# Editing a minibinder against a DUF2267 protein

The target is a DUF2267 domain-containing protein from Azorhizobium: MEPLTDRLMARVGLSEAQARSAVRVLSTFLNTEAPPPTRARLHAVLPDLAPATGSGEPEADGDGTSHFGGMARLMRVADRLMAEGLSMIEVQATVREVVAYARETAGDATVDEIVTAIPGLRHAL

The starting design is a 63-residue minibinder: SLEATLRRLRRERRRSMRDFERALRESPGDERKRRMYGGRFLAYSIAVELVAGRVRRERRERQ

The site is mostly helical. The target offers a nonpolar surface that includes L74, M75, A78, M82, M88, V95 and V115, alongside charged D79, R96, R103, D108 and D112. The binder lays helix 2 along this surface, while helix 1 meets it around M88 and Q92. Edits are always to the binder, and every residue numbered above 63 is the target's.

All structures and binding outcomes here are computed, and none is measured in a laboratory.

## Trial 1: F20->Y + F41->I

Versus the running best, F20->Y + F41->I is predicted to bind about equally well. On helix 1, Y20 keeps the target's M88 but loses M82. On helix 2, I41 meets M88 and Q92 as phenylalanine does, suggesting that a ring is optional there. The starting design stays.

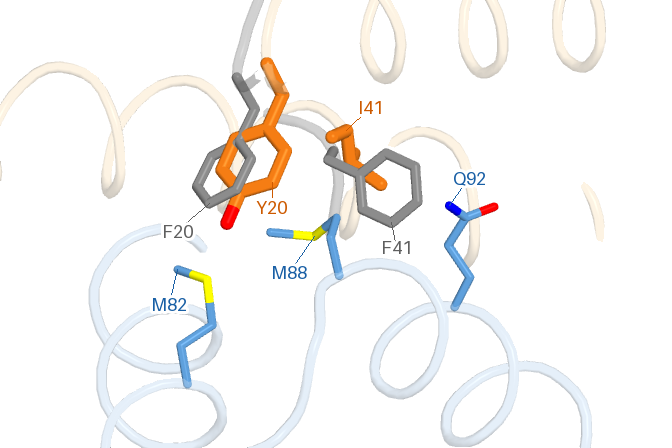
F20->Y + F41->I near the target's M82, M88 and Q92, with old side chains gray, new ones orange and target residues blue. The close-ups each come from a single predicted structure, whose polar contacts are dashed; the discussion ignores those that don't recur across predictions.

## Trial 2: R34->E + L42->F + L50->I

For R34->E + L42->F + L50->I, the predicted binding verdict is strongly unfavorable. F42 keeps leucine's contacts with L74, V77 and A78 and adds L81, V91 and V95. I50 also gains neighbors, and E34 grazes M82. The added contacts may reflect crowding, though no single edit can be blamed.

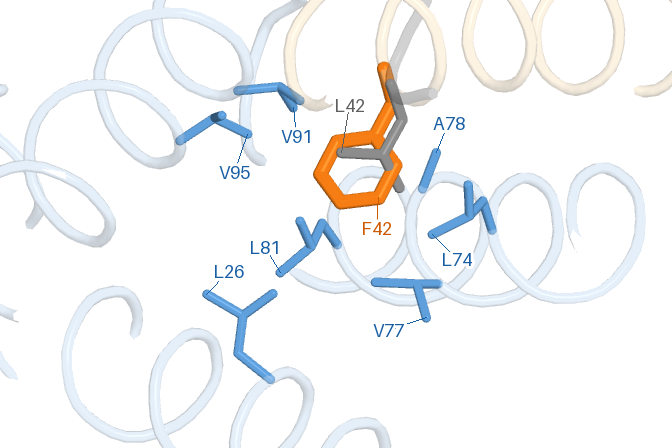
L42->F among the target's L74, V77, A78, L81, V91 and V95.

## Trial 3: F41->Y + L42->R + E49->D

Binding under F41->Y + L42->R + E49->D is predicted to be severely impaired. The binder cannot be placed reliably, so its new contacts are unknown. Arginine at 42 would bring charge into a nonpolar pocket, a plausible cost.

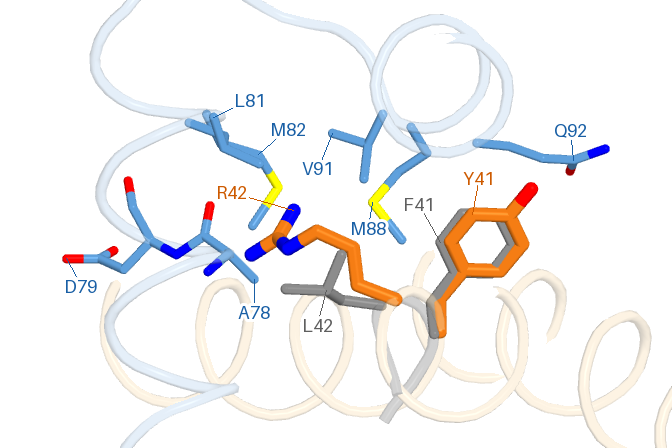
F41->Y + L42->R laid onto the earlier pose, near the target's A78, M82, M88 and Q92.

## Trial 4: F20->H + G38->N + F41->A

Under F20->H + G38->N + F41->A, predicted affinity goes down. N38 rests against M82 and M88, which glycine only brushes, but H20 loses M82 and A41 loses Q92. Replacing both phenylalanines probably leaves this patch less well covered.

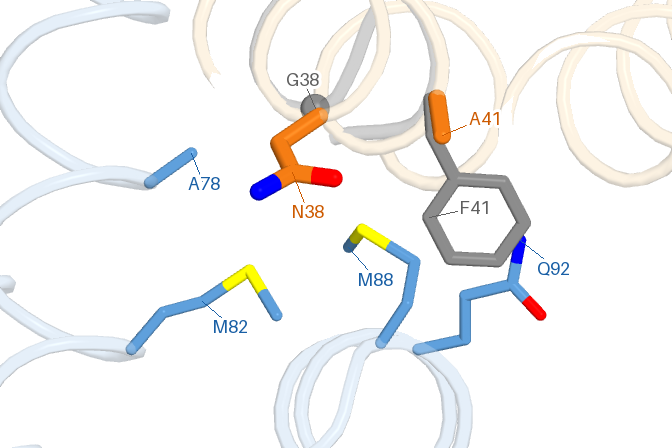
G38->N + F41->A beside the target's A78, M82, M88 and Q92.

## Trial 5: F41->E + L42->W

F41->E + L42->W is expected to impair binding greatly. No dependable arrangement of the complex emerges. Glutamate would put charge beside nonpolar M88, and tryptophan may overfill the pocket that holds L42.

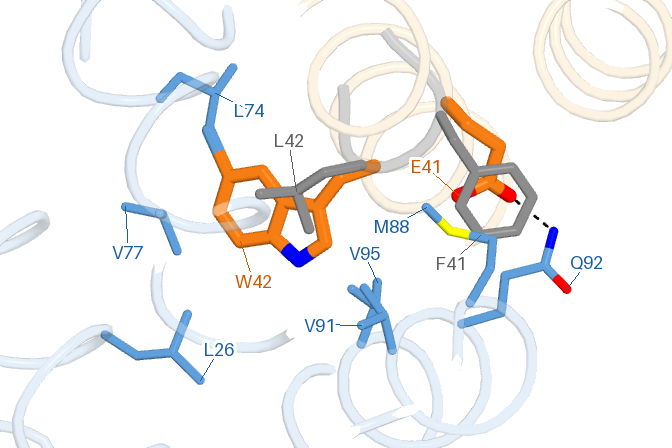
F41->E + L42->W near the target's L74, V77, M88 and Q92.

## Trial 6: A43->D + E49->D

If A43->D + E49->D is engineered into this binder, the target is predicted to find it a far looser partner. The binding geometry becomes uncertain. Aspartate may be too polar for A43's place against M71, and too short to follow E49 along V95, R96 and V99.

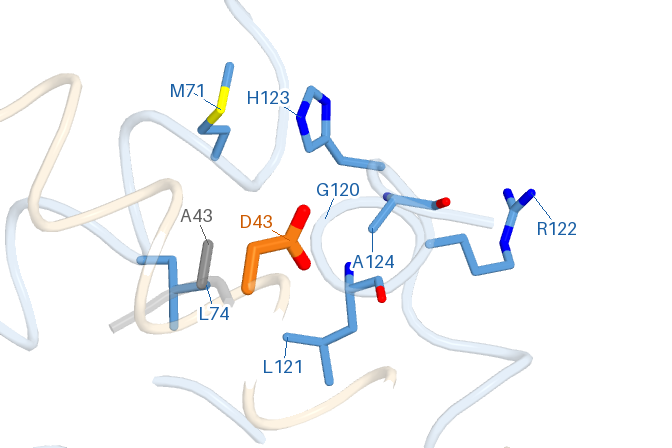
A43->D near the target's M71, L74, L121 and A124.

## Trial 7: R35->M + G38->A

Versus the running best, R35->M + G38->A is predicted to bind better. M35 lies against D79, as arginine does, while A38 turns a glancing contact with M88 into a steady one. Alanine also favors a helix more than glycine, which may stabilize helix 2. Either edit could be responsible, and both are carried forward.

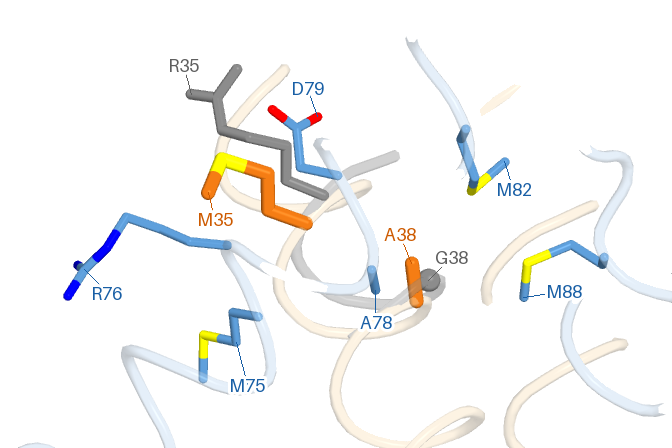
R35->M + G38->A beside the target's M75, D79, M82 and M88.

## Trial 8: L42->T + A47->L + E49->R

For L42->T + A47->L + E49->R, the computed binding verdict is strongly unfavorable. With no trustworthy placement, explanations are tentative: threonine may underfill L42's pocket, leucine may crowd A124, and arginine would bring positive charge beside the target's R96.

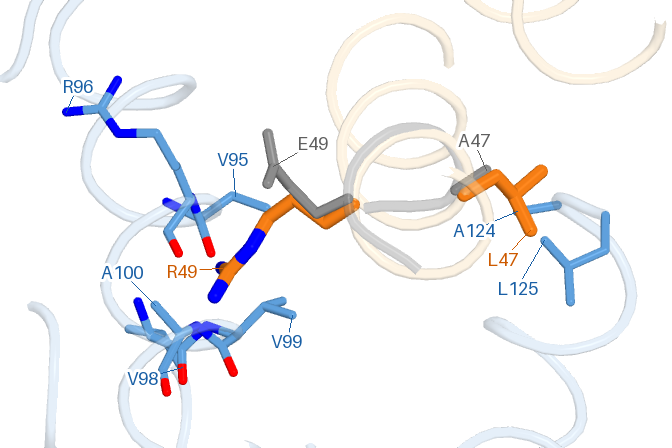
A47->L + E49->R laid onto the earlier pose, near the target's R96, V99, A124 and L125.

## Trial 9: R13->E

Binding under R13->E is predicted to be impaired. On helix 1, arginine's packing against Q92 gives way to a hydrogen bond, and elsewhere A43 loses M71. A hydrogen bond must compete with water, so it may not repay the lost packing.

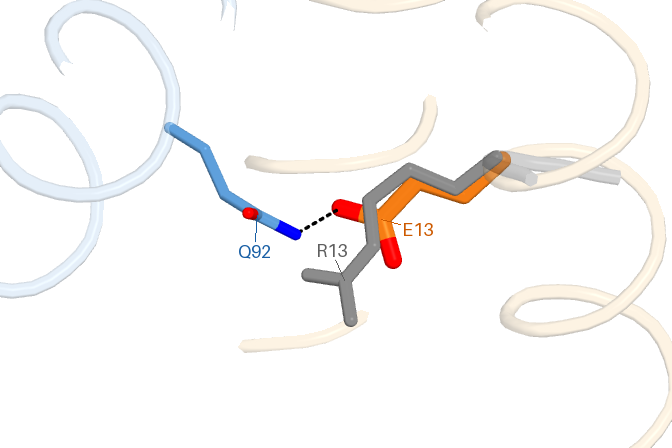
R13->E beside the target's Q92.

## Trial 10: M17->W

Under M17->W, modelled affinity goes down. Tryptophan keeps M88 and adds I89, but R13 loses Q92, E49 loses V95, and the binder's R56 approaches like-charged R103. The bulky ring on helix 1 may shift how the binder sits.

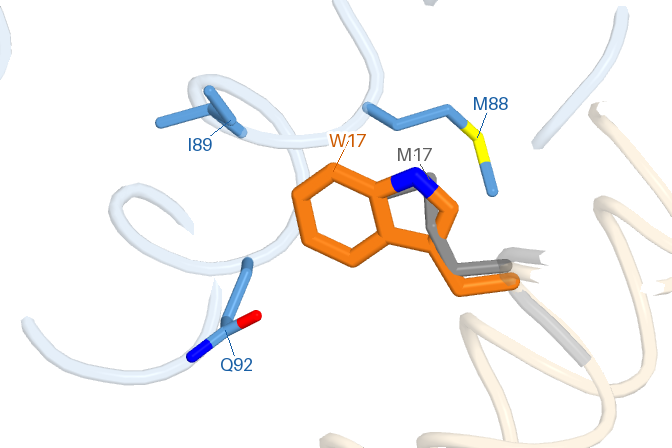
M17->W near the target's M88, I89 and Q92.

## Trial 11: L50->V

L50->V is expected to make little difference to binding. Valine still meets V115 and keeps the backbone hydrogen bond to R103, so a smaller nonpolar residue seems adequate here. The running best retains L50.

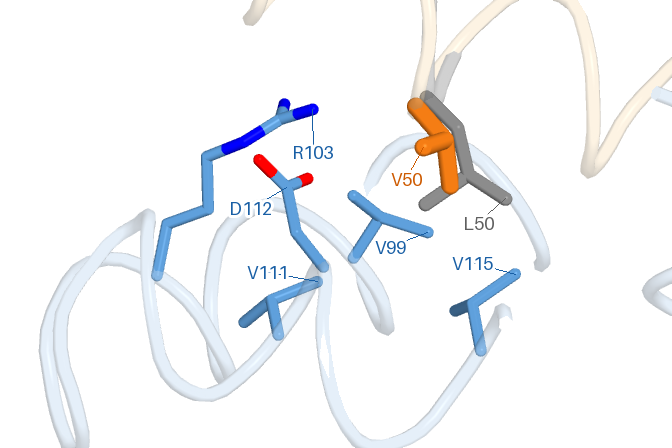
L50->V among the target's V99, R103 and V115.

## Trial 12: M17->L

With M17->L built in, the target is predicted to find this binder a tighter partner. Leucine touches M88 just as methionine does, while A38 gains M82 and A43 loses M71. These contacts do not clearly explain the gain, though leucine may fit with less flexibility than methionine and less bulk than tryptophan. L17 is carried forward.

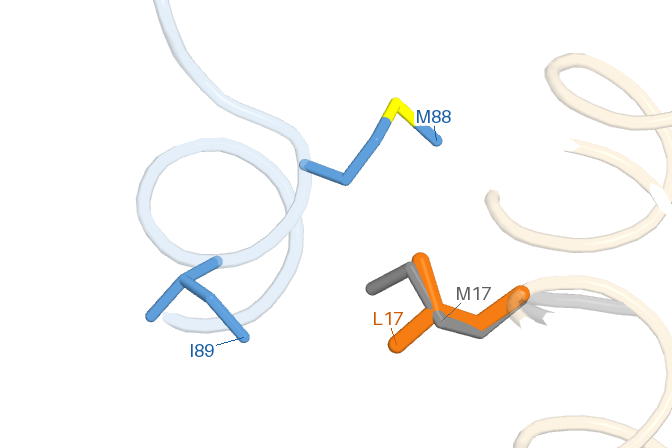
M17->L beside the target's M88 and I89.

## Trial 13: R13->L + F20->L + R57->Y

Versus the running best, R13->L + F20->L + R57->Y is predicted to bind worse. L13 scarcely reaches Q92, L20 loses M82, and Y57 stays against D108 but gives up arginine's salt bridges to D108 and D112. Any of these losses could outweigh the gains elsewhere, which include a salt bridge from R34 to D79.

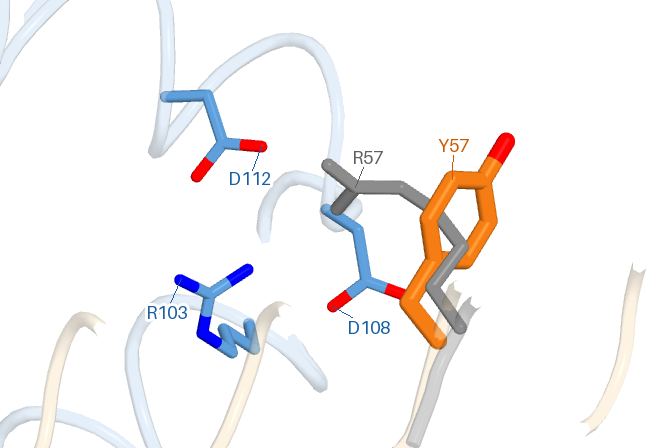
R57->Y near the target's R103, D108 and D112.

## Trial 14: M35->L + I46->E

For M35->L + I46->E, the predicted verdict on binding is strongly unfavorable. The variant has no well-defined position on the target. I46 normally sits against V95 and L121, where burying a charge is probably costly, although L35 may also contribute.

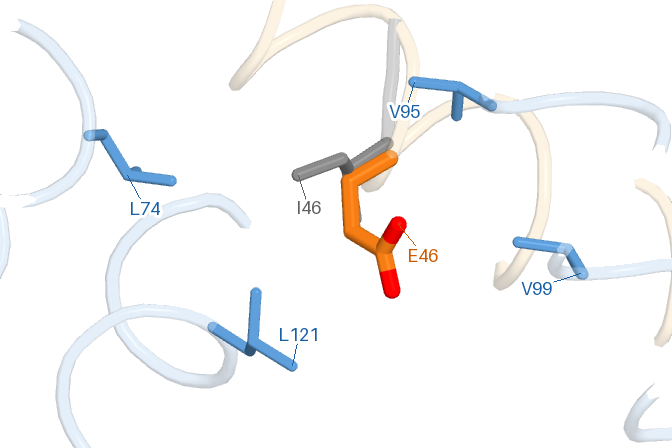
I46->E laid onto the earlier pose, among the target's L74, V95, V99 and L121.

## Trial 15: M35->R + S45->L + L50->I

Modelled binding under M35->R + S45->L + L50->I is severely impaired. R35 forms a salt bridge with D79, L45 adds Q92 to serine's contact with V95, and I50 loses L125. Meanwhile R13 loses Q92 and E49 loses V95, suggesting that the larger residue at 45 displaces them, though its effect is not isolated.

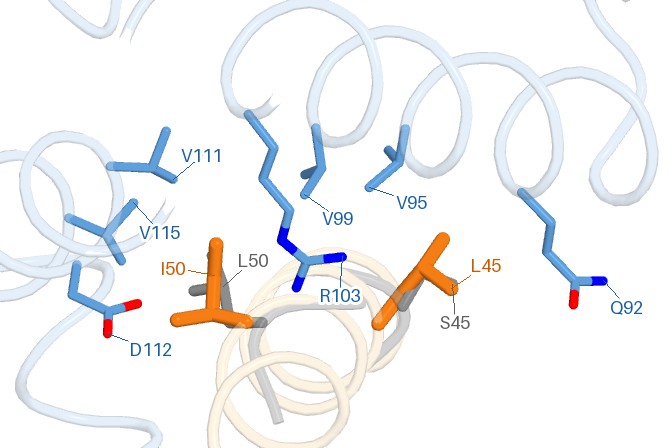
S45->L + L50->I near the target's Q92, V95, R103 and V115.

## Trial 16: A23->M + E31->R + M36->F

Under A23->M + E31->R + M36->F, predicted affinity goes up. R31 replaces a like-charge pairing with D79 by a salt bridge, and F36 settles against M75, which methionine only skims. The binder's R34 also gains D79 and M82, and M35 gains M75. Position 23 has no lasting target contact before or after. Better charge matching and packing may both help, and all three edits are carried forward.

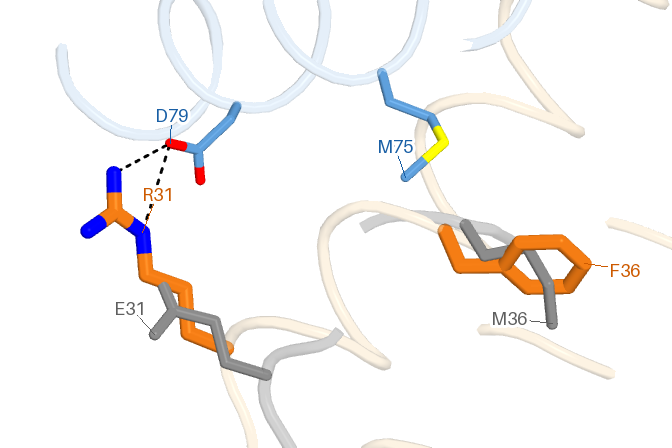
E31->R + M36->F beside the target's M75 and D79.

## Trial 17: L17->M + A38->I + E49->F

L17->M + A38->I + E49->F is expected to weaken binding greatly. The complex is too uncertain to read contacts from. Besides the reversal of the gain at 17, isoleucine may crowd M82 and M88, and phenylalanine removes a negative charge beside R96.

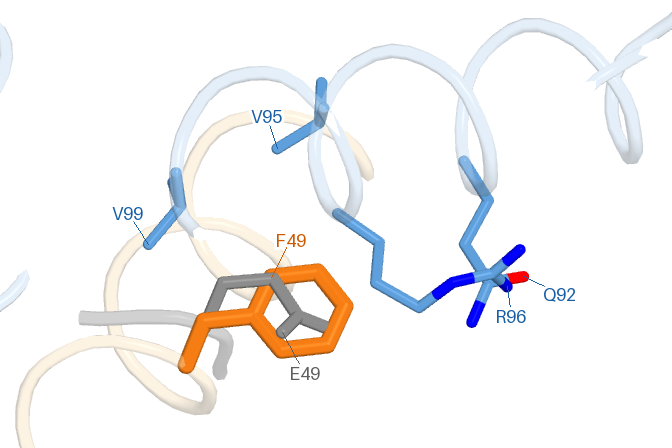
E49->F near the target's Q92, V95, R96 and V99.

## Trial 18: F20->L

If F20->L is introduced, the target is predicted to find the binder a looser partner. L20 keeps M88 but loses M82, and A38 loses both, while the binder's E21 and L24 now touch M88. Tyrosine also loses M82 in trial 1 without an overall penalty, so a large ring may matter more than that one contact.

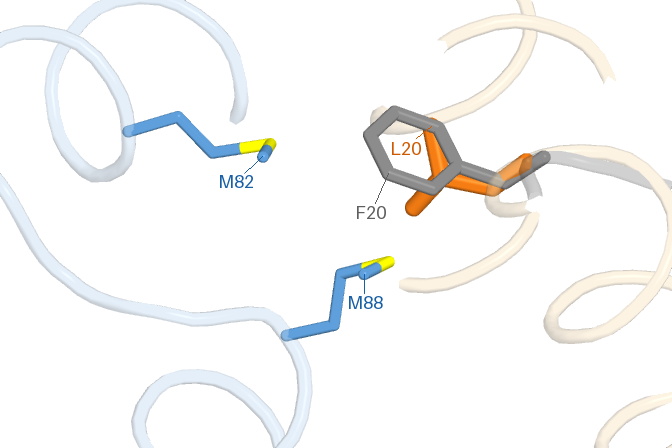
F20->L beside the target's M82 and M88.

## Trial 19: M35->F

Versus the running best, M35->F is predicted to bind far worse. Methionine lies across M75, R76 and D79, whereas phenylalanine keeps only D79. A slender, flexible chain probably follows this surface better than a rigid ring. M35 stays.

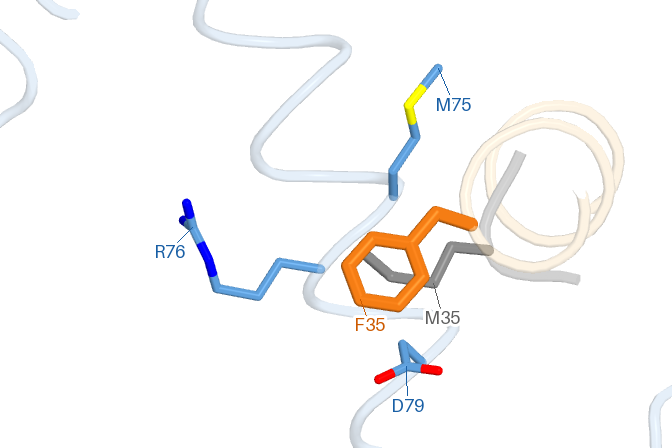
M35->F near the target's M75, R76 and D79.

## The overall best design

The design from trial 16 is the overall best and is predicted to bind far better than the start. It carries M17->L + A23->M + E31->R + R35->M + M36->F + G38->A.

Its sequence is: SLEATLRRLRRERRRSLRDFERMLRESPGDRRKRMFYAGRFLAYSIAVELVAGRVRRERRERQ

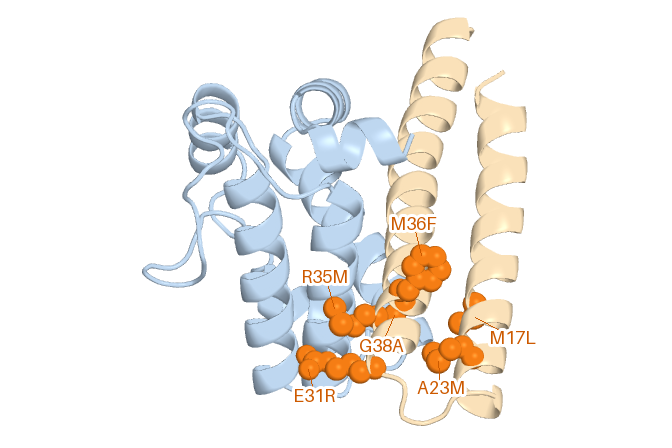
The whole final complex, with the target pale blue, the binder pale orange and side chains that differ from the start as orange spheres.

## What this target wants from a binder

The predictions favor a nonpolar stripe along helix 2: F41 against M88 and Q92, L42 against L74, V77 and A78, I46 against V95 and L121, and L50 against V115. Valine is tolerated at 50, as is isoleucine at 41 when paired with Y20.

Around the target's M82 and M88, they favor leucine at 17, a large aromatic ring at 20 and a small alanine at 38. Near M75, they favor flexible M35 with F36 beside it. The support for A38 and F36 comes only from combined edits.

At the edges, the favored design matches the target's charges, with R31 and R34 facing D79, R54 and R57 facing D112, R60 facing D108, and E49 beside R96. It also keeps R13 against Q92.

Single edits argue against glutamate at 13, tryptophan at 17, leucine at 20 and especially phenylalanine at 35. Combined edits warn, less specifically, against charge at 41, 42, 43 or 46, extra bulk at 38, 42 or 45, and replacing E49. Throughout, the predictions appear to favor side chains that fit the local shape and charge over those that merely touch more of the target.